The target is a protein of the antibiotic biosynthesis monooxygenase family from Pseudomonadota, possibly a single domain of it. Its binding site is a helical stretch rich in glutamates, together with the following loop and strand and a loop from earlier in the chain.

Target sequence: MREGAGITELAFLRVRDSHGPAFEAAFAGAAGLVKRAEGHLGHRLVRALDHADLYLLEVHWRDLAAHVEVFEASEAHAVLMETLEPFLVDEPHVIHVPAHPGMDLPRQQPRRGAA

Starting antibody Fv: VH: QVQLVQSGAEVKKPGSSVKVSCKASGGYYRNFAVGWVRQAPGQGLEWVGSVNRVSGTTNYARKFQGRVTITADKSSNIAYMELTSLRFEDTAVYYCARLRKFAGPNPDEPTSYGMDVWGQGTTVTVSS VL: QSALTQPPSASGSPGQSVTISCTGTYNDIGDYDYISWYQQHAGKVPKLMIFEVSKRHSGVPDRFSGSKSGNTASLTVSGLQAEDEADYYCSSYDGIDNTFVFGGGTKLTVL

Backbone model:
């Protein structure tokens, strides 16, 4: 495991039927709680392409302790969970993986038009 | 998934107090709101009160105002219900439950509530 | 007396439908959209069946349905089975006082 590479939290969130848009709005309003967490390096929330009402919240952390020992114990996490839980079927399923490659990844791709 | 495990049965004298604990274990998230419901022998369910650890809000049924204190310890995932000045009529099974919100699918729809995970219950017997 | 009135008992034969009513005693309470239903078998803990009047909780069979008309909520059990024999409680959330109220309970007997 390379030091300083960080880790990625993968949180699988099953949202109650027909609640996707409201859940997305609720997360957008609360995303600052994650963004301002100590050790936060980035995040994204995406909807699965092939499973209705399944979302992936991907959060990059400096290390595992920043997520599971500090953030999960924080008031910010409690507020985030209280905000999201009303939209969920049940609790998130969460795993953690190394943030960067121990795998065969594509070479850097040619630049595409400026964003 | 989350489980709620309550403290053991209690036998108490009239005028004394009881403190029932409710520990959340398992699951991903345990810092949820807790409701307390009691059931006297052969009787129906009766609301006692709740604590919301995130907001700090407590709510007590009018019948128990002044005699009940409901608290939560964030660091240990334990909630407590203390009932004082016990009477024979307080003999009951006391349940804790996860008090959960259910948001509506559209903006401006009201939020509903329910207790979807229950502890095993704690029998409190008030006897002289 | 409870603010939510339920019949003390109900019965039906296997395969039939049974409806249990839950009536508010005060129209100015006004917020029966928060009605939920709990099932309790003898000696067991309560189980959430229906929330928000008509929404089935995860894992509840679709033969359990809820509805509301005026200030009366109803739980209907269709295709009645022996295992449905239990006590059923309606409950409402009072948004003004942030409290719950339970009905007195209905003992459902399967004949």
């Amino acid at each position: 495991m390379r030091e300083g590479a960080g880790i990625t939290e993968l949180a699988f969130l099953r949202v109650r039927d027909s609640h996707g848009p409201a859940f997305e709005a609720a997360f957008a309003g609360a995303a600052g709680l994650v963004k301002r967490a100590e050790g936060h390096l980035g995040h994204r929330l995406v909807r699965a392409l092939d499973h209705a009402d399944l979302y992936l919240l991907e959060v990059h952390w400096r290390d595992l302790a920043a997520h599971v020992e500090v953030f999960e114990a924080s008031e910010a996490h409690a507020v985030l969970m209280e905000t999201l839980e009303p939209f969920l079927v049940d609790e998130p399923h969460v795993i953690h993986v190394p943030a960067h490659p121990g795998m065969d990844l594509p070479r850097q791709q040619p630049r595409r038009g400026a964003a | 998934q989350v489980q709620l495990v309550q403290s053991g049965a209690e036998v108490k004298k009239p005028g004394s107090s009881v403190k029932v604990s409710c520990k959340a274990s398992g699951g991903y998230y345990r810092n949820f709101a807790v409701g307390w419901v009691r059931q006297a022998p052969g009787q129906g369910l009766e609301w006692v009160g709740s604590v919301n650890r995130v907001s700090g809000t407590t709510n007590y049924a009018r019948k128990f105002q002044g005699r009940v204190t409901i608290t939560a310890d964030k660091s240990s995932n334990i909630a407590y219900m203390e009932l004082t000045s016990l009477r024979f009529e307080d003999t009951a099974v006391y349940y804790c439950a996860r008090l959960r919100k259910f948001a509506g699918p559209n903006p401006d729809e009201p939020t509903s509530y329910g207790m979807d995970v229950w502890g095993q219950g704690t029998t409190v017997t008030v006897s002289s | 007396q409870s603010a939510l009135t339920q019949p003390p008992s109900a019965s039906g034969s296997p395969g039939q439908s049974v409806t249990i009513s839950c009536t508010g005693t005060y129209n100015d309470i006004g917020d029966y959209d928060y009605i939920s239903w709990y099932q309790q078998h003898a000696g067991k803990v309560p189980k959430l069946m229906i929330f928000e009047v008509s929404k089935r909780h995860s894992g509840v069979p679709d033969r359990f349905s809820g509805s509301k008309s005026g200030n009366t909520a109803s739980l209907t059990v269709s295709g009645l089975q022996a295992e449905d024999e239990a006590d059923y409680y309606c409950s409402s959330y009072d948004g003004i006082d942030n409290t719950f109220v339970f009905g007195g309970g209905t003992k459902l007997t399967v004949l």

Residues labelled VH or VL are the antibody's, numbered sequentially along each chain; all others are the target's. Every structure and binding effect here is computed, not measured. Each variant is compared with the baseline, the best design so far, and its edits are dropped unless it takes over that role.

## Variant 1

What happens with VH G27A, Y29S and F102Y? In CDR-H1, VH Gly27 grazes Glu91 and VH Tyr29 rests on His77, Ala78 and Met81. In CDR-H3, VH Phe102 lies against Arg16.

Result: The combination is predicted to impair binding, and no reliable pose emerges. Serine may be too small to cover the helix as tyrosine does, though the other edits could contribute.

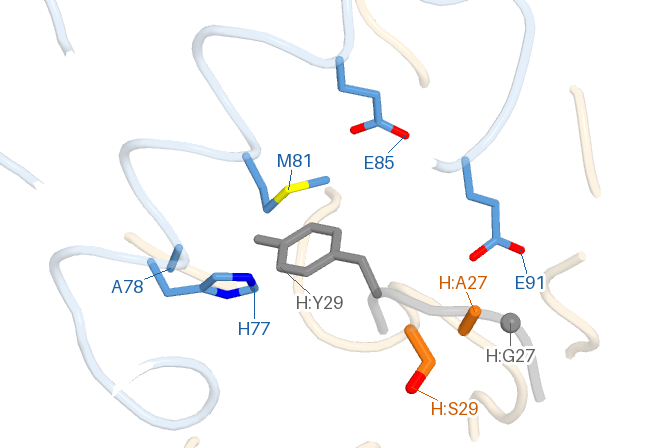
VH Y29S and G27A overlaid on the baseline pose near His77, Met81 and Glu91, with old side chains gray, new ones orange and target residues blue. Throughout, dashed lines are the polar contacts of just the one model drawn; only those that persist from model to model count as bonds in the text.

## Variant 2

How do VH G27D and Y28E fare? VH Gly27 brushes Glu91. VH Tyr28 hydrogen-bonds to Glu72 and His77, packs against Met81, Pro92 and Val94, and bonds to Glu91 through its backbone.

Result: They are predicted to impair binding severely, leaving the pose uncertain. Two carboxylates probably repel nearby glutamates, and neither replaces the ring's nonpolar surface.

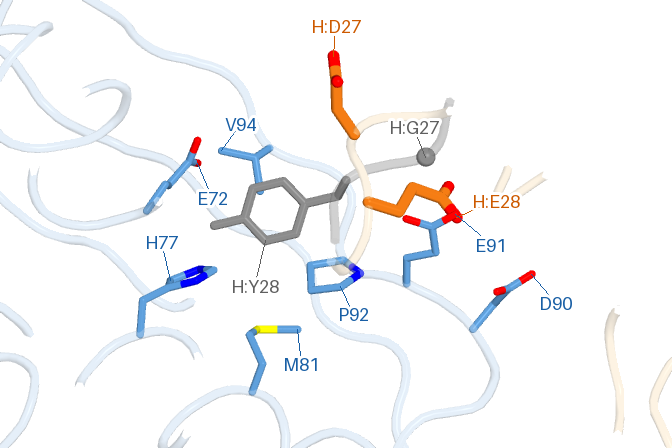
VH Y28E and G27D overlaid on the baseline pose near Glu72, Met81 and Glu91.

## Variant 3

What about VH S55R with VL F51L? VH Ser55, in CDR-H2, has no lasting contact, while the framework residue VL Phe51 leans on Arg16.

Result: This pair is predicted to improve binding and becomes the baseline. VH Arg55 forms a salt bridge with Glu82, whereas VL Leu51 only skims Arg16. The new charge pair likely outweighs the lost packing.

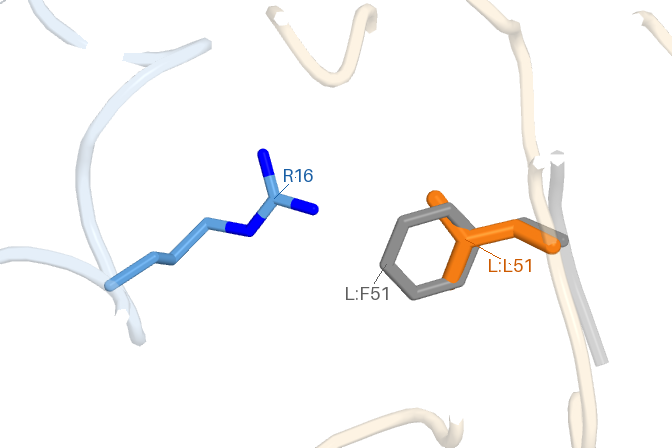
VL F51L beside Arg16.

## Variant 4

What comes of VH Y29F, K101T and G104V? VH Tyr29 covers His77, Ala78 and Met81. In CDR-H3, VH Lys101 packs against Pro86, and VH Gly104 grazes His19 and Phe87.

Result: The set is predicted to impair binding greatly, with no trustworthy pose. Losing a positive charge near the acidic helix, or crowding the loop with a branched valine, could explain it.

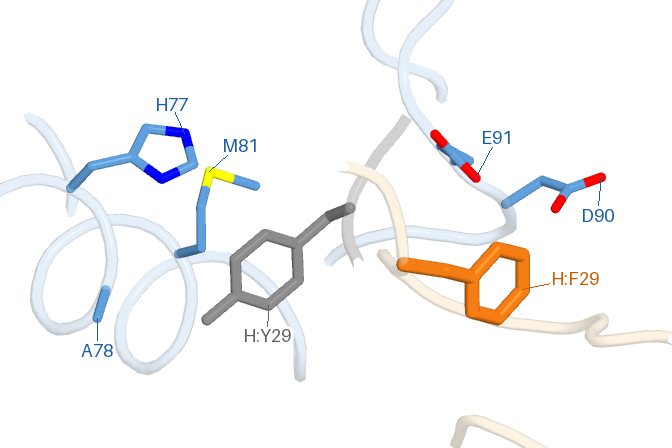
VH Y29F near His77, Ala78, Met81 and Glu91.

## Variant 5

How does the interface respond to VH F32L, K101R and T111E? VH Lys101 rests on Pro86. Neither VH Phe32 in CDR-H1 nor VH Thr111 in CDR-H3 holds a steady contact.

Result: Together they are predicted to improve binding, and all three carry forward. VH Leu32 settles against Ala78, Met81 and Glu82. VH Arg101 keeps Pro86, adds a salt bridge to Glu85 and hydrogen-bonds to the Glu82 backbone. VH Glu111 only brushes Pro86. Leucine's fit and arginine's several hydrogen-bond donors both plausibly help.

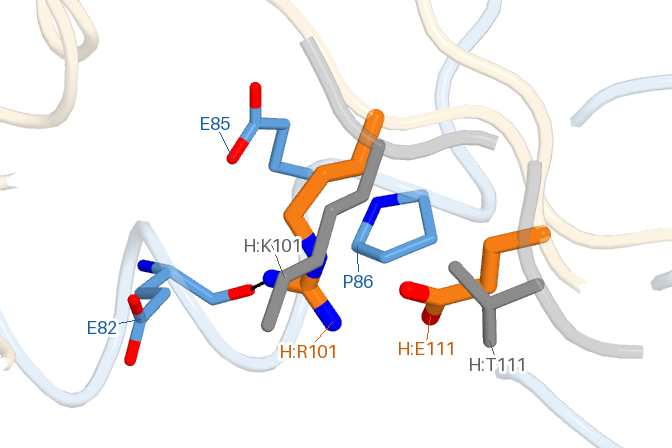
VH K101R and T111E near Glu82, Glu85 and Pro86.

## Variant 6

What do VH R100D, R101K and A103Y do? VH Arg100 hydrogen-bonds to the backbone of Glu85, Leu88 and Val89, and VH Arg101 engages Glu82, Glu85 and Pro86. VH Ala103 packs on Pro86 and Phe87 while its backbone bonds to Arg16, His19 and Pro86.

Result: These edits are predicted to impair binding heavily, and the pose is unresolved. Aspartate cannot donate hydrogen bonds to backbone carbonyls, and tyrosine may overfill alanine's space.

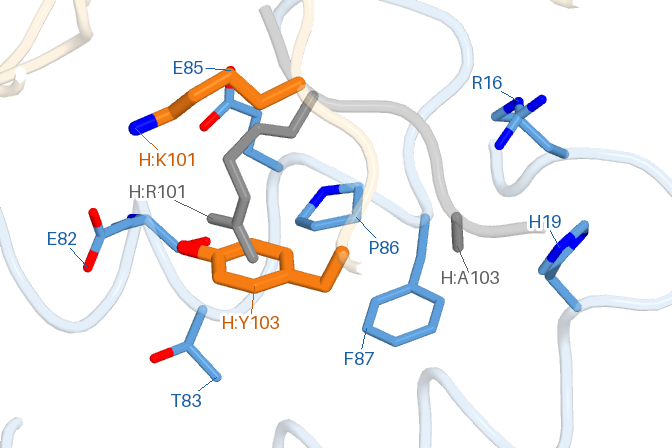
VH A103Y and R101K overlaid on the baseline pose near Arg16, Glu85, Pro86 and Phe87.

## Variant 7

What is the effect of VH F102D and P105S? VH Phe102 packs against Arg16, and VH Pro105, further along CDR-H3, lightly touches His19.

Result: The pair is predicted to impair binding sharply, without a dependable pose. Aspartate could pair with arginine in principle, but it lacks the ring's broad face. Serine may also loosen the loop.

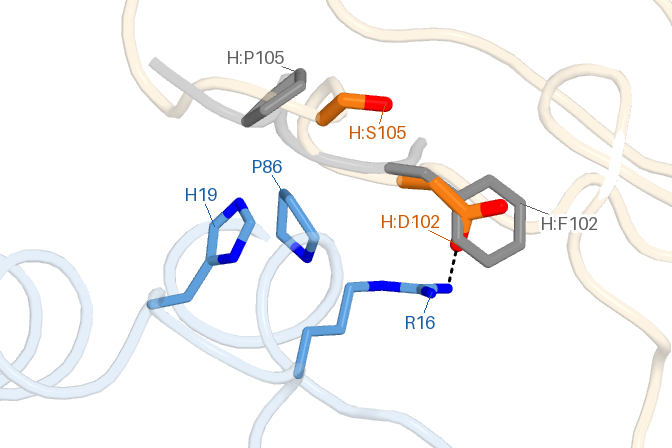
VH F102D and P105S near Arg16, His19 and Pro86.

## Variant 8

And VH F102D with R101K? VH Phe102 again starts against Arg16, while VH Arg101 engages Glu82, Glu85 and Pro86.

Result: This too is predicted to impair binding greatly, with the pose in doubt. Earlier baselines tolerate VH Lys101, so suspicion falls on the shared F102D edit, although it is never tested alone.

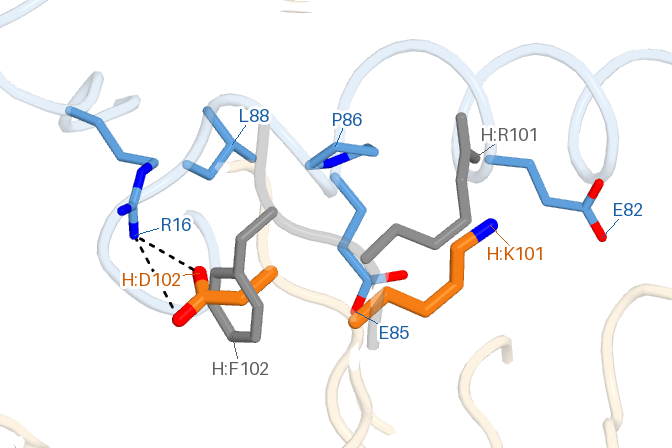
VH R101K and F102D near Arg16, Glu82 and Glu85.

## Variant 9

How do VH Y28L and R55L compare? VH Tyr28 hydrogen-bonds to Glu72 and packs against His77, Met81, Pro92 and Val94. VH Arg55 pairs with Glu82.

Result: The two leucines are predicted to impair binding. VH Leu28 makes only glancing contacts, VH Leu55 makes no steady ones, and VH Arg101 switches its salt bridge from Glu85 to Glu82. Leucine seems to supply neither the ring's reach nor the arginine's charge.

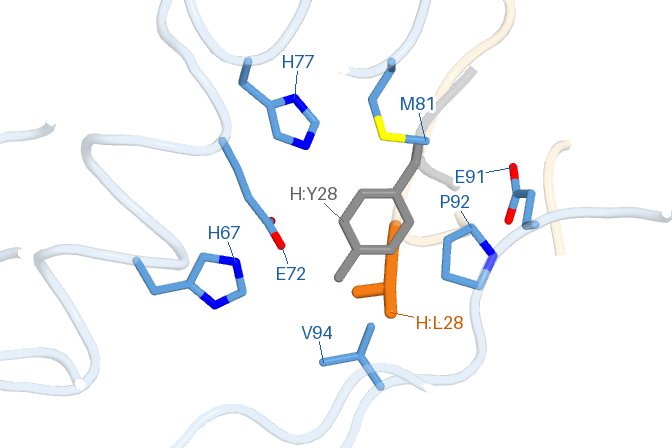
VH Y28L near Glu72, His77, Met81, Pro92 and Val94.

## Variant 10

What follows from VH L99Y and R100S in CDR-H3? VH Leu99 grazes Glu85, and VH Arg100 bonds to the backbone of Glu85, Leu88 and Val89.

Result: The variant is predicted to impair binding severely and yields no convincing pose. Serine is probably too short to reach the carbonyls at the helix end, and the bulkier tyrosine may add strain.

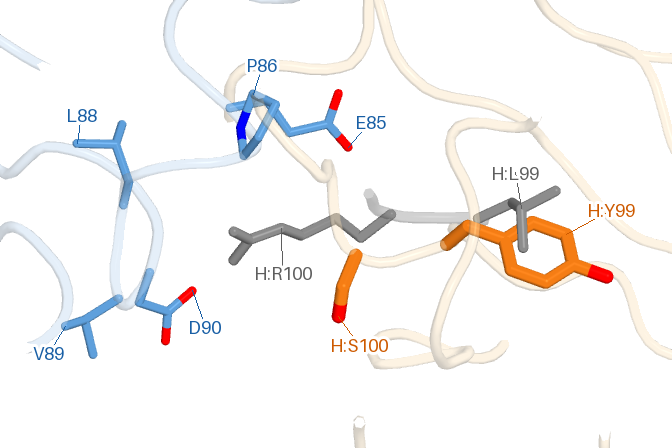
VH R100S and L99Y overlaid on the baseline pose near Glu85, Leu88 and Val89.

## Variant 11

Where do VH G27A and Y28W lead? VH Gly27 brushes Glu91, and VH Tyr28 spans Glu72, His77, Met81, Pro92 and Val94.

Result: The edits are predicted to impair binding. VH Trp28 packs only on Ala78, VH Ala27 has no steady partner, and VH Tyr29 leaves Glu85 and Glu91, although VH Arg30 gains a salt bridge to Glu91. The larger ring or the lost glycine flexibility may displace CDR-H1.

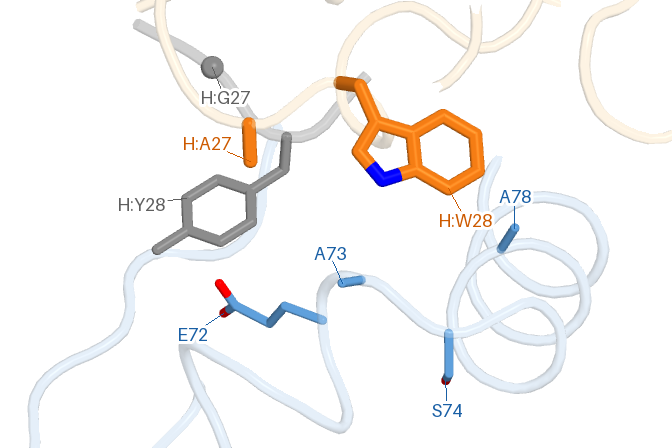
VH Y28W and G27A near Glu72 and Ala78, with the old binder overlaid on the new pose.

## Variant 12

What about VH Y29F with VL D31R? VH Tyr29 now lies against Met81, Glu85 and Glu91. VL Asp31, in CDR-L1, has no stable contact.

Result: The pair is predicted to improve binding and forms the new baseline. VH Phe29 packs against Glu85, Leu88, Asp90, Glu91 and Pro92, with a backbone hydrogen bond to Glu91. Without its hydroxyl, the ring may nestle more easily into this loop. VL Arg31 has no steady partner, but its charge could suit the acidic site from a distance. Variant 4's loss therefore probably reflects its other edits or its different baseline.

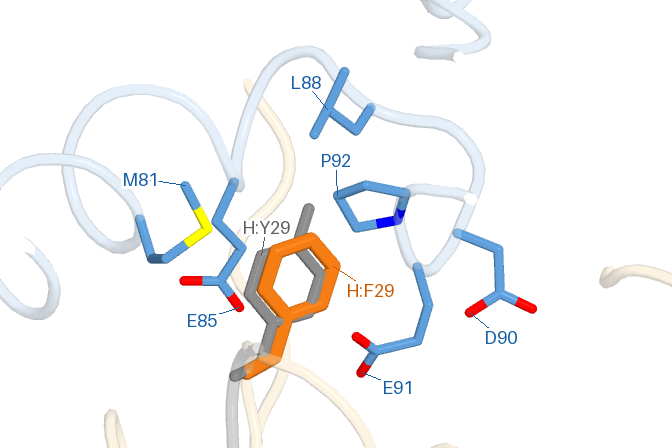
VH Y29F near Glu85, Leu88, Glu91 and Pro92.

## Variant 13

What do VH L99I and P105D bring? VH Leu99 only skims Glu85, as VH Pro105 does His19.

Result: They are predicted to impair binding. Both light contacts persist, so contacts offer no explanation. Lost proline rigidity or added negative charge might matter.

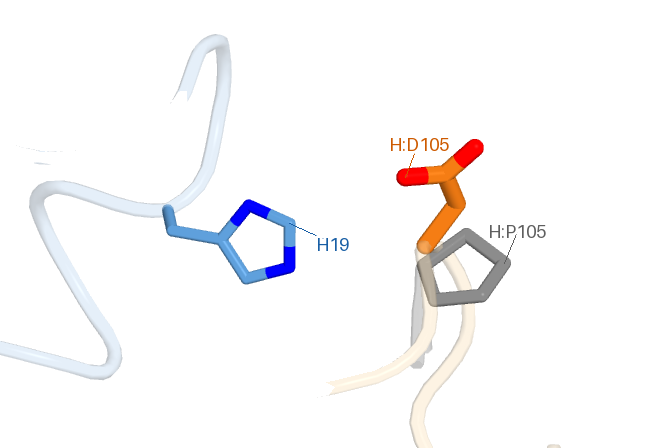
VH P105D beside His19.

## Variant 14

What if VH N31G joins L99I and P105D? VH Asn31, in CDR-H1, has no lasting contact, while VH Leu99 and Pro105 graze Glu85 and His19, respectively.

Result: The trio is likewise predicted to impair binding. Contacts at all three positions are unchanged, and glycine apparently does not offset the other two edits.

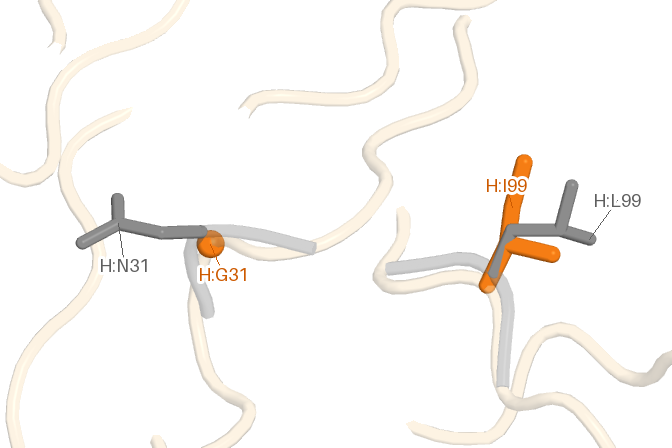
VH L99I and N31G, with no target residue close enough to draw.

## Variant 15

How do VH Y28R and VL E52S fare? VH Tyr28 packs against Met81, Pro92 and Val94. VL Glu52, in CDR-L2, forms a salt bridge with Arg16.

Result: These changes are predicted to impair binding greatly. VH Arg28 and Arg30 gain salt bridges to Glu72, but the ring's packing disappears, VL Ser52 lets go of Arg16, and VH Leu32 slips off Met81 and Glu82. New charge pairs seem a poor trade for those contacts.

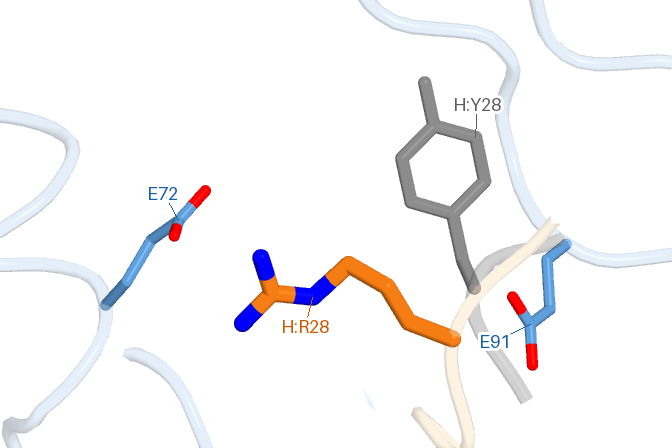
VH Y28R near Glu72 and Glu91, with the old binder overlaid on the new pose.

## Variant 16

What happens with VH L32S and F102V? VH Leu32 rests on Met81, Glu82 and Glu85, and VH Phe102 on Arg16.

Result: The smaller side chains are predicted to impair binding substantially. VH Ser32 hydrogen-bonds to Glu85 and VH Val102 still meets Arg16, but VH Phe29 loses Pro92 and VH Arg101 loses its Glu85 salt bridge. Reduced nonpolar surface probably loosens the fit.

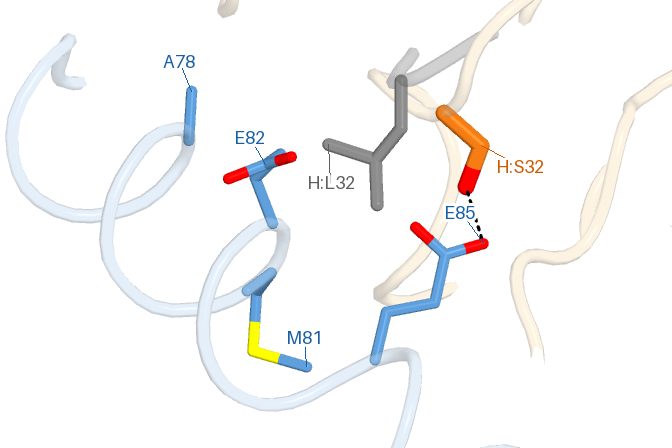
VH L32S near Ala78, Met81, Glu82 and Glu85.

## Variant 17

What is the effect of VH L99I with G104P? VH Leu99 brushes Glu85, and the VH Gly104 backbone hydrogen-bonds to His19.

Result: The pair is predicted to leave binding about the same, so the baseline stays. Both contacts survive, although a salt bridge from VH Lys74 to Glu75 is lost. The loop evidently accommodates proline here, and the tolerated L99I points to P105D as the likelier cost in variants 13 and 14.

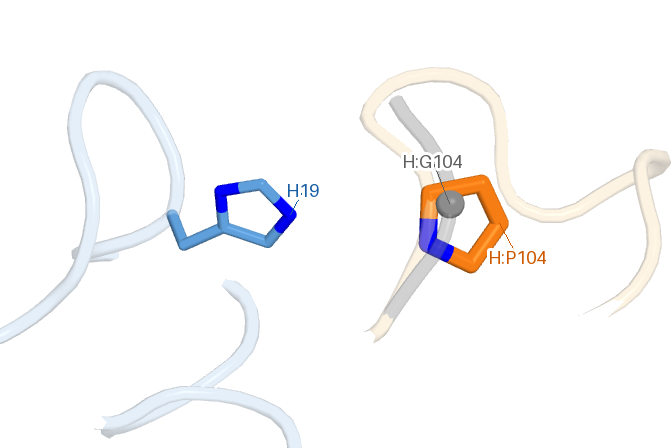
VH G104P beside His19.

## The final design

Variant 12 is the best overall. It carries VH Y29F, F32L, S55R, K101R and T111E with VL D31R and F51L, and is predicted to bind far better than the start, with a confidently modelled interface.

Final sequences: VH: QVQLVQSGAEVKKPGSSVKVSCKASGGYFRNLAVGWVRQAPGQGLEWVGSVNRVRGTTNYARKFQGRVTITADKSSNIAYMELTSLRFEDTAVYYCARLRRFAGPNPDEPESYGMDVWGQGTTVTVSS VL: QSALTQPPSASGSPGQSVTISCTGTYNDIGRYDYISWYQQHAGKVPKLMILEVSKRHSGVPDRFSGSKSGNTASLTVSGLQAEDEADYYCSSYDGIDNTFVFGGGTKLTVL

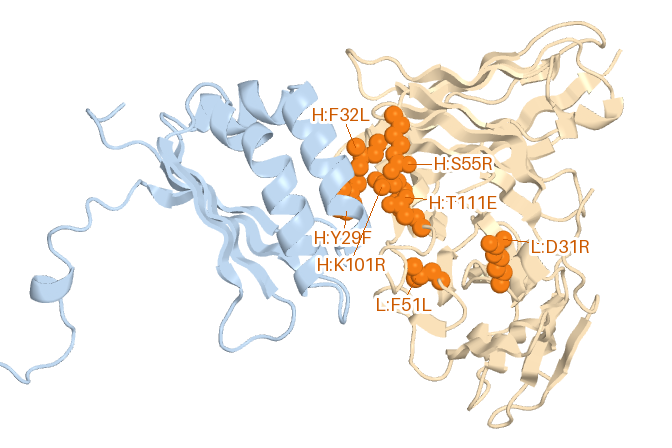
The whole final complex, with the target pale blue, the binder pale orange and side chains that differ from the start as orange spheres.

## What does this target want from a binder?

The predictions favor nonpolar packing surrounded by well-placed positive charge, though the edits come in groups and individual roles are inferred. In CDR-H1, they favor VH Tyr28 over Met81, Pro92 and Val94, VH Phe29 against Leu88 and Pro92, and VH Leu32 on the helix.

Arginines suit the acidic surface: VH Arg55 at Glu82, VH Arg101 at Glu82 and Glu85, VH Arg98 at Asp90 and Glu91, and VH Arg100 at the helix-end carbonyls. The target's Arg16 is best met by VH Phe102 and VL Glu52, while the small VH Ala103 fits against Pro86 and Phe87.

The predictions argue against replacing VH Tyr28, Arg100 or Phe102, putting serine at VH 29 or 32, and placing acids at VH 27, 28, 100, 102 or 105. They favor adding salt bridges where existing packing is largely preserved.